# Shaping a helical minibinder against PET54

A tryptophan on a strand of PET54, a protein from Saccharomyces cerevisiae, offers a binder both a broad ring to lie against and a hydrogen-bonding partner. Nearby strands and loops add tyrosines and charged side chains. A 102-residue minibinder meets this surface mainly through its first helix.

Target sequence: MKASSKAIKLVLDHLKSTGRVLGSVESGNSATISEKTASVNKQQQLQEKKPSVLQYRSYNPYLVKEDFLSILPENLYKKRGQFTNELDFQLMKVRDPKYFQFKDQYYLFFNDYNSLTEYIKLTKHSRINKIRVKMTPLAQPLPTLLTKLQRYSKNLYNAFRSSEQYFEGLNEKVDVSGEFTTNQLRSILDSVEEIENKSVLVWNIPTKLRSHDILNYFWFYNIRSSFKIYWDDEMKRNLRFISFENSHDAYRFKRNYHGLLAKELLTLSEKGDAADYSLEMDDSKILIEHLSE

Starting binder: SDEVRELLWRARFLLQTAMYLIANAELLADQGDYEEAIRLFNEALIILERALDLLDQARKKAEELGDPSLAEKIRDEMKEARESLELAEERIQRAEQKLKEK

The two are predicted to dock like this:
Amino acid sequence: MKASSKAIKLVLDHLKSTGRVLGSVESGNSATISEKTASVNKQQQLQEKKPSVLQYRSYNPYLVKEDFLSILPENLYKKRGQFTNELDFQLMKVRDPKYFQFKDQYYLFFNDYNSLTEYIKLTKHSRINKIRVKMTPLAQPLPTLLTKLQRYSKNLYNAFRSSEQYFEGLNEKVDVSGEFTTNQLRSILDSVEEIENKSVLVWNIPTKLRSHDILNYFWFYNIRSSFKIYWDDEMKRNLRFISFENSHDAYRFKRNYHGLLAKELLTLSEKGDAADYSLEMDDSKILIEHLSE
Amino acid sequence: SDEVRELLWRARFLLQTAMYLIANAELLADQGDYEEAIRLFNEALIILERALDLLDQARKKAEELGDPSLAEKIRDEMKEARESLELAEERIQRAEQKLKEK
């Protein structure tokens, strides 16, 4: 079934009333070519709009903003103890959107592309931890980047609230509506940072400790959510997400328990006895990664 | 397919877990705790080997499903994982040598 001539005319009349004339039907090739040319240029501008983002690949998850500032020439570094707008950037660890593990890369978000280019020039021969720096502009268009970050932000927000919302939300559609702007990008980064400051990933918590046990033992840490994101039965590796009501408790939780032997946690939690200690646990250490650091 | 996706999710979880172990082992080695660093590097090796096996299974299944673009992406991930395994092996040898020098 094909559309009627009246429906086509109504669309054309609407376009004329907005001041965007496509020409008459008889001259549609000229109007269509002009419309296609304008549409193509608009799409090319959107597709060619590169985010001002540098990618740095490193398996070291402990790099902080100071590591990326300290490789600038000393005179520029000293003058910007207060960071200027020209070279100001926001640092983000790139994490898997499902289980939040570090993906061996960082994004540096600059205010504009000239600042990004200048940073590359100034750090071309620099080293971080004895490794030559290779900063690469992110090739992804801004819409693609925003969609990935919004997926991550939504999953993280749901995990911060509860295990139920996290697992229910994994398959939900993520809409990044409206224009793809740098303001949207900054808004996403700010909300992600707020939640990351209050969240940790924890490896190797003994399987005997359920979420209830975690909440009871750590009652004075103001834990908001605690659940196992993933468990690999064959390799006996688990990953738990724990979120806190404030960032101070997240930091001190890591400070107090990172590197603790898993069997020692069983003793502290009163969930093990002597036979369990000797049979259940290998010498695995509890490893804690704070999401913002 | 669901099978390829599940294989990839598991492999990526293991890969990122192994890389976190490697990063912690590097910190321990920098602090001179070579015995514990070697233990963590060896744990990472075991996990990386399993992750590579899962990636290989996913690659074969992607080829069976006629998705050469996905198979190529998986091969790239396998190359990166192999490089990480070689890194861990090198770091073990260096840490073992440092122990002997003490």

Every structure and every effect on binding here is computed rather than measured. Each step edits the current lead, the best design so far, and is compared with it.

## The middle of helix 1

Step 1 combines Q16F in helix 1 with S84R in helix 3, and predicted binding is stronger. The binder's Gln16 rests against target Gln101, whereas the larger Phe16 also reaches Lys103. Ser84 has no lasting partner, but Arg84 lies against target Tyr59 and forms a salt bridge with Asp104, despite the like charge of Arg57 nearby. The binder also shifts, adding contacts through its Leu14, Tyr20 and Ala23. Neither edit can be credited alone, and both enter the current lead.

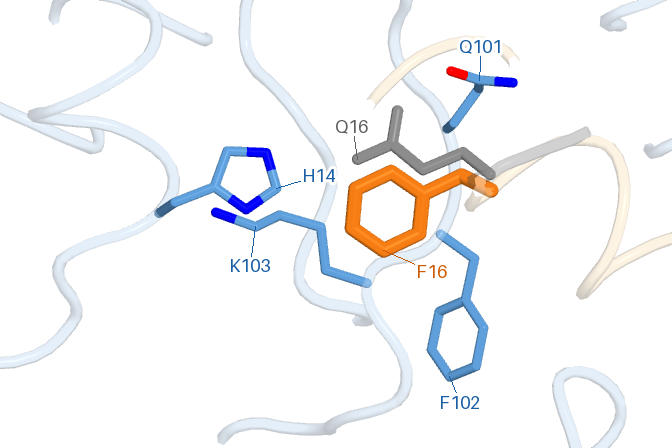
Q16F near target Gln101 and Lys103, with the old binder overlaid on the new pose: old side chain gray, new one orange, target residues blue. Each close-up shows one of several predicted models, with close polar atoms joined by dashes; the discussion ignores those that don't recur across predictions.

Step 2, F13N, brings a large predicted loss. The binder's Phe13 nestles among target residues including Tyr99, Gln101, Tyr230 and Leu239, and its backbone hydrogen-bonds to Gln101. With asparagine, no reliable binding arrangement emerges. A small polar amide probably cannot fill this partly aromatic pocket.

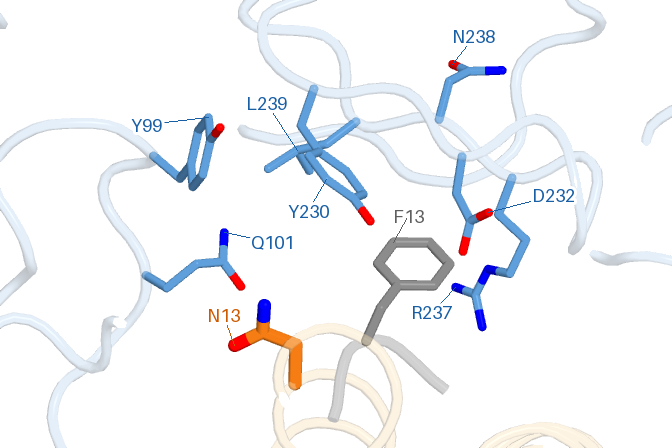
F13N among target Tyr99, Gln101, Tyr230 and Leu239.

In step 3, F13Q is predicted to diminish binding sharply, leaving the binder's placement uncertain. Glutamine is longer than asparagine, so its similar result suggests that the pocket needs a broad nonpolar face as well as reach. Phe13 stays.

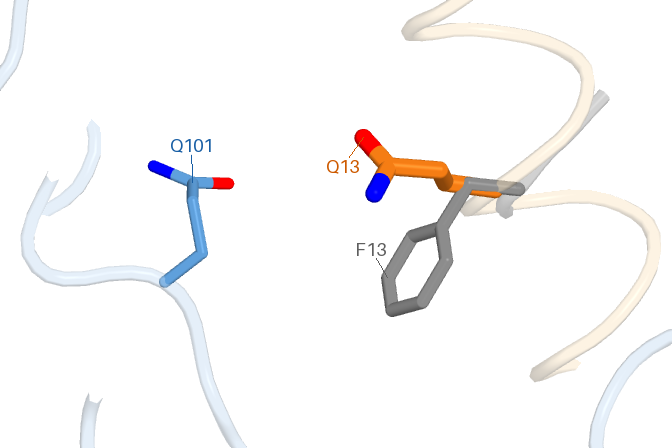
F13Q beside target Gln101, with the old binder overlaid on the new pose.

## Facing the target's loops

Step 4 pairs W9F with R84S, and predicted binding is far weaker. In the current lead, Trp9 of helix 1 covers target Asp96, Lys98 and Tyr99; the variant has no dependable pose. A smaller ring may cover this loop less well, while serine cannot replace the salt bridge from Arg84 to target Asp104. Their shares of the loss are unresolved.

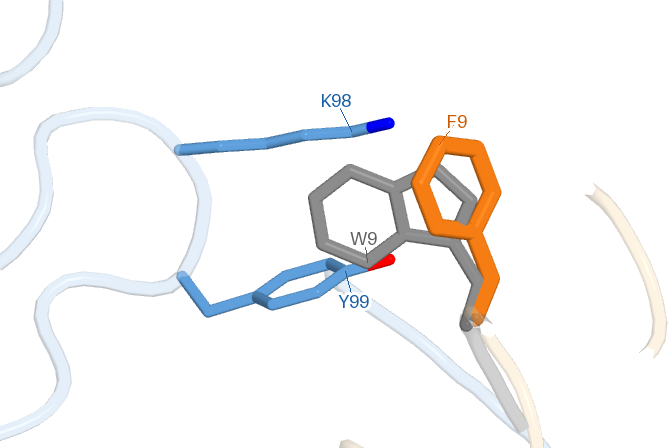
W9F near target Lys98 and Tyr99, with the old binder overlaid on the new pose.

F16E and R84S, in step 5, give a large predicted loss. The ring against target Gln101 and Lys103 goes, along with the arginine at Tyr59 and Asp104, and the binder can no longer be placed with confidence. Glutamate could in principle pair with Lys103, but nothing here suggests that it compensates.

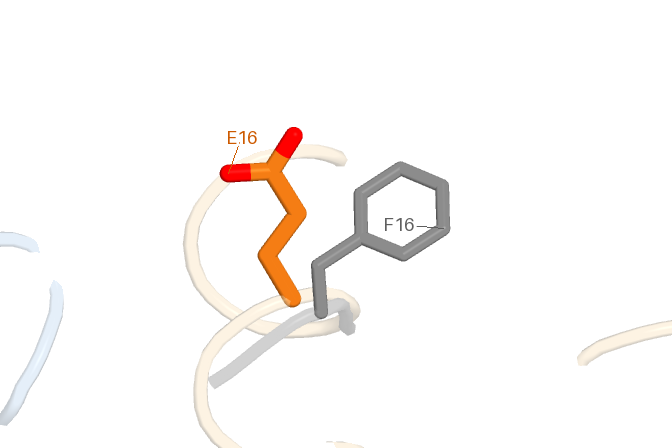
F16E, with the old binder overlaid on the new pose and no target residue near enough to draw.

Step 6, L27E, yields a slight predicted gain. Near the end of helix 1, Leu27 only grazes target Tyr62, while Glu27 settles against it, although binder Leu21 loses contact with target Leu287. Glutamate may suit this edge because its carbons can meet the ring while its charge stays in water. The current lead takes Glu27.

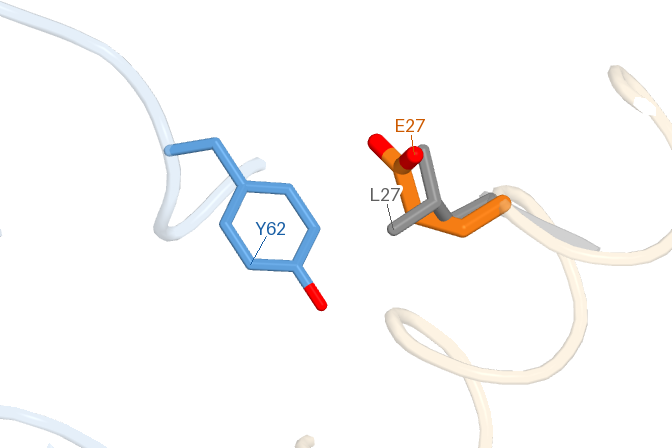
L27E beside target Tyr62.

## The strands and their charged border

With E43D in step 7, predicted binding is much weaker. Glu43, in helix 2, both lies along target Arg237 and forms a salt bridge with it. Asp43, one carbon shorter, keeps the bridge but loses the packing. Elsewhere, binder Arg10 and Phe16 gain contacts, but Trp9 parts from target Asp96 and Pro97, and Phe13 loses its backbone hydrogen bond. Holding the bridge with a shorter arm may pull the binder out of position.

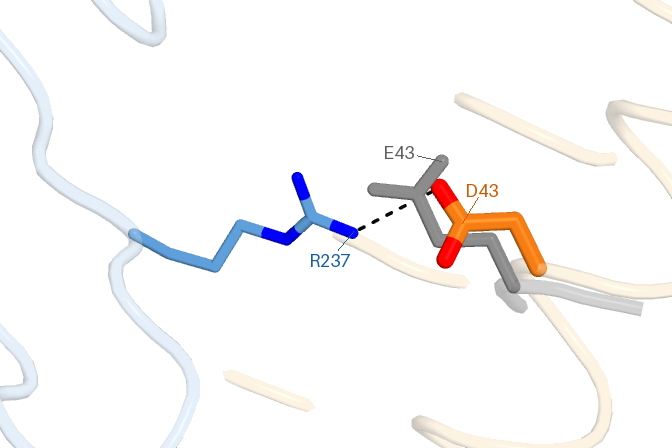
E43D beside target Arg237.

Step 8 applies Y20R and A23V in helix 1, for a large predicted loss. Tyr20 contacts target Trp203, Leu287 and Glu289 and hydrogen-bonds to the backbone of Ile288, while Ala23 fits against target Pro61 and Tyr62. The variant finds no convincing fit. Arginine may be a poor substitute for the ring, branched valine may crowd the loop, or both.

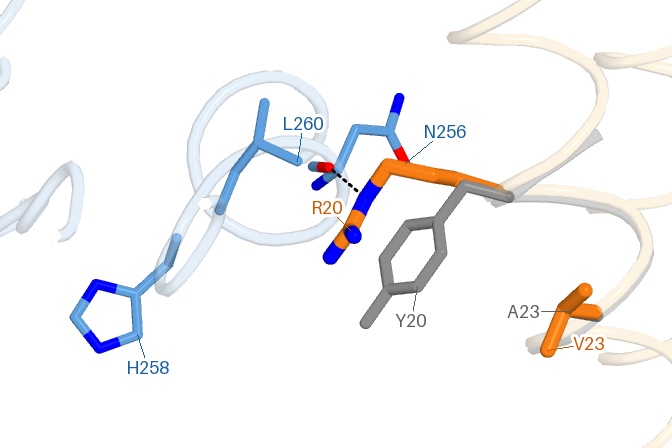
Y20R and A23V near target Asn256, His258 and Leu260, with the old binder overlaid on the new pose.

Together, R10Y and R50Q in step 9 are predicted to diminish binding greatly. Arg10 in helix 1 forms salt bridges with target Asp232 and Glu234, and Arg50 in helix 2 pairs with Glu234 and leans on Met235. The edited binder has no reliable pose, plausibly because both positive charges facing this acidic patch are gone.

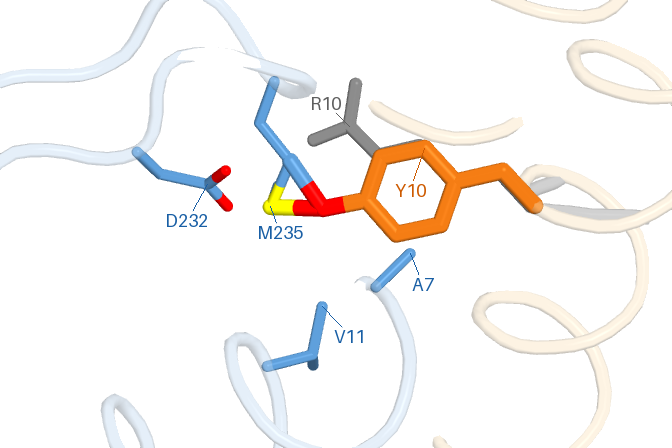
R10Y near target Asp232 and Met235, with the old binder overlaid on the new pose.

Step 10, Y20W with R50K, is predicted to boost binding slightly. Trp20 gives up tyrosine's hydrogen bond but keeps its neighbours around target Trp203 and extends to Pro61 and Tyr62. Lys50 retains the bridge to target Glu234 and the contact with Met235, though it no longer packs against Glu234. The wider ring may explain the gain, but it is not tested alone. Both edits join the current lead.

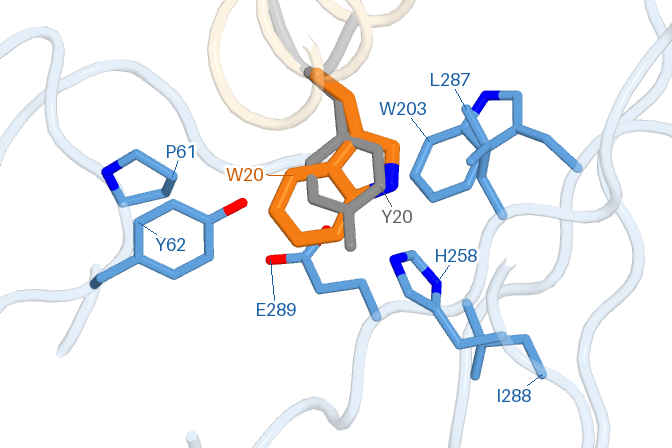
Y20W among target Pro61, Tyr62, Trp203, Leu287, Ile288 and Glu289.

## The central pocket and its flanks

A large predicted loss follows F13N and L14N in step 11. Phe13 fills its pocket and neighbouring Leu14 rests on target Asp232 and Met235; with two asparagines, the binder's position is uncertain. F13N alone is very costly in step 2, so this says little about Leu14.

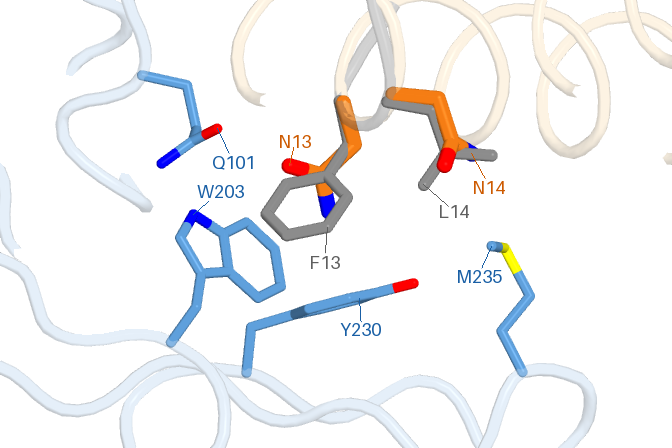
F13N and L14N near target Gln101, Trp203, Tyr230 and Met235, with the old binder overlaid on the new pose.

Step 12 makes M19Y in helix 1, and predicted binding is weaker. Met19 lies against target Tyr59, whereas Tyr19 merely brushes Asp104. New contacts form elsewhere, but binder Leu14, Thr17 and Trp20 each lose some packing. Flexible methionine probably adapts to Tyr59 better than a rigid ring does.

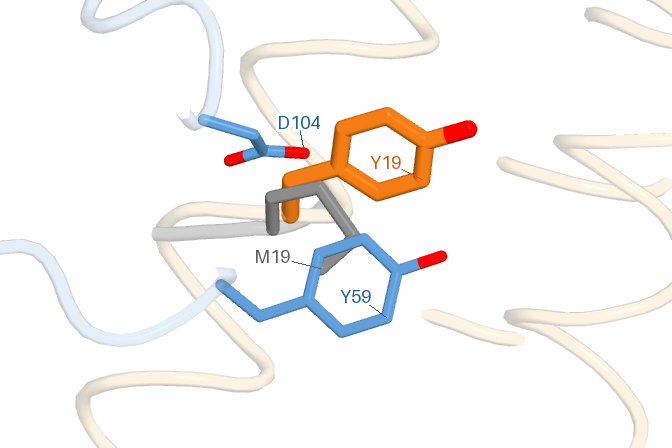
M19Y near target Tyr59 and Asp104.

For E36D with K50R, step 13, the predicted loss is large. These helix 2 positions form salt bridges with target Lys285 and Glu234, respectively. Both charges are preserved, yet no trustworthy pose results. Arg50 is present in earlier leads, which casts suspicion on the shorter Asp36, though the contacts cannot settle the cause.

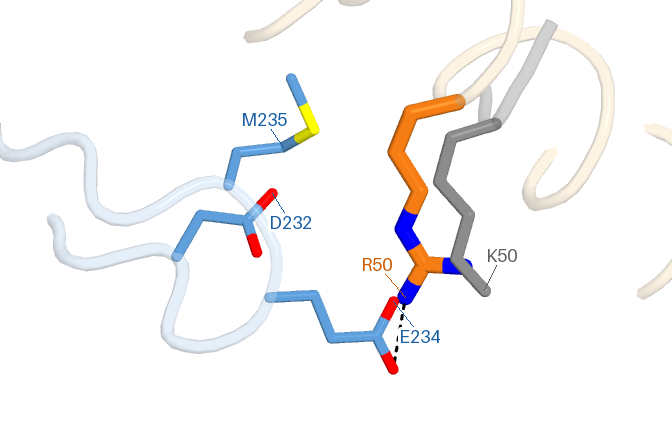
K50R near target Asp232, Glu234 and Met235.

Step 14, W9Y, is predicted to diminish binding. Trp9 spans the target loop from Asp96 to Tyr99, while Tyr9 only skims Lys98 and Tyr99. Binder Leu14 and Trp20 also lose contacts. The loop seems to need the breadth of tryptophan's double ring, consistent with step 4.

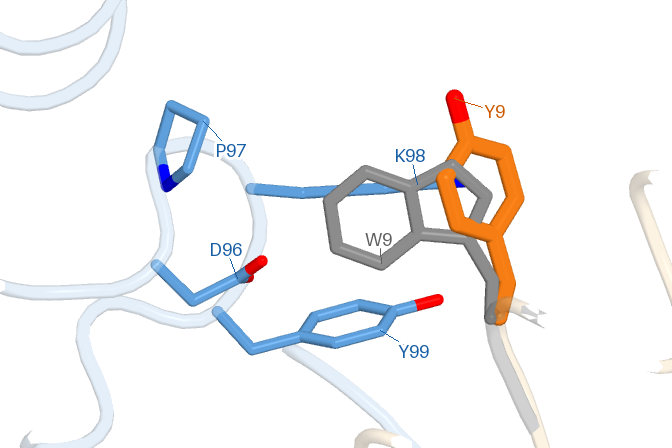
W9Y against target Asp96, Pro97, Lys98 and Tyr99.

## The whole interface

The best design is the lead from step 10, carrying Q16F, Y20W, L27E, R50K and S84R. Its predicted binding is far stronger than that of the starting binder, and its interface is modelled with confidence.

Final binder: SDEVRELLWRARFLLFTAMWLIANAEELADQGDYEEAIRLFNEALIILEKALDLLDQARKKAEELGDPSLAEKIRDEMKEARERLELAEERIQRAEQKLKEK

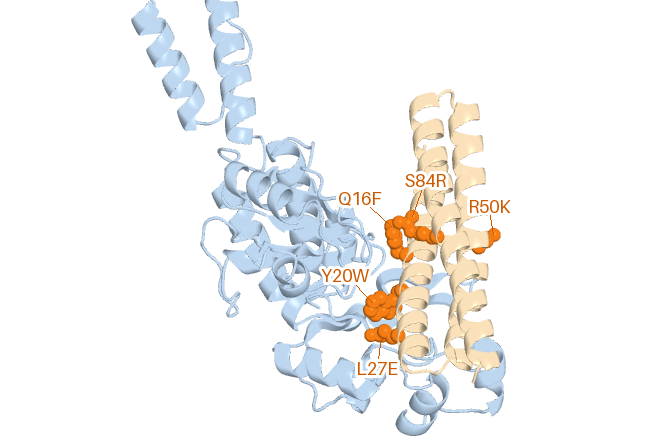
The final complex, with the target pale blue, the binder pale orange and side chains that differ from the start as orange spheres.

The predictions favor an aromatic stripe along the binder's first helix: Trp9 across the target's Asp96 to Tyr99 loop, Phe13 in the pocket by Tyr230, Phe16 against Gln101 and Lys103, and Trp20 beside Trp203. Single edits support the first two, while the others rest on paired edits. Flexible Met19, small Ala23 and Glu27 appear to suit the target's Tyr59 to Tyr62 loop.

Around this stripe, the favored design matches charges with long side chains: binder Arg10 and Lys50 at the target's acidic Asp232 and Glu234 patch, Glu36 at Lys285, Glu43 at Arg237 and Arg84 at Asp104. The predictions argue against polar amides at binder position 13, smaller rings at 9, tyrosine at 19, neutralizing 10 and 50 together, and shortening the glutamate at 43 or possibly 36.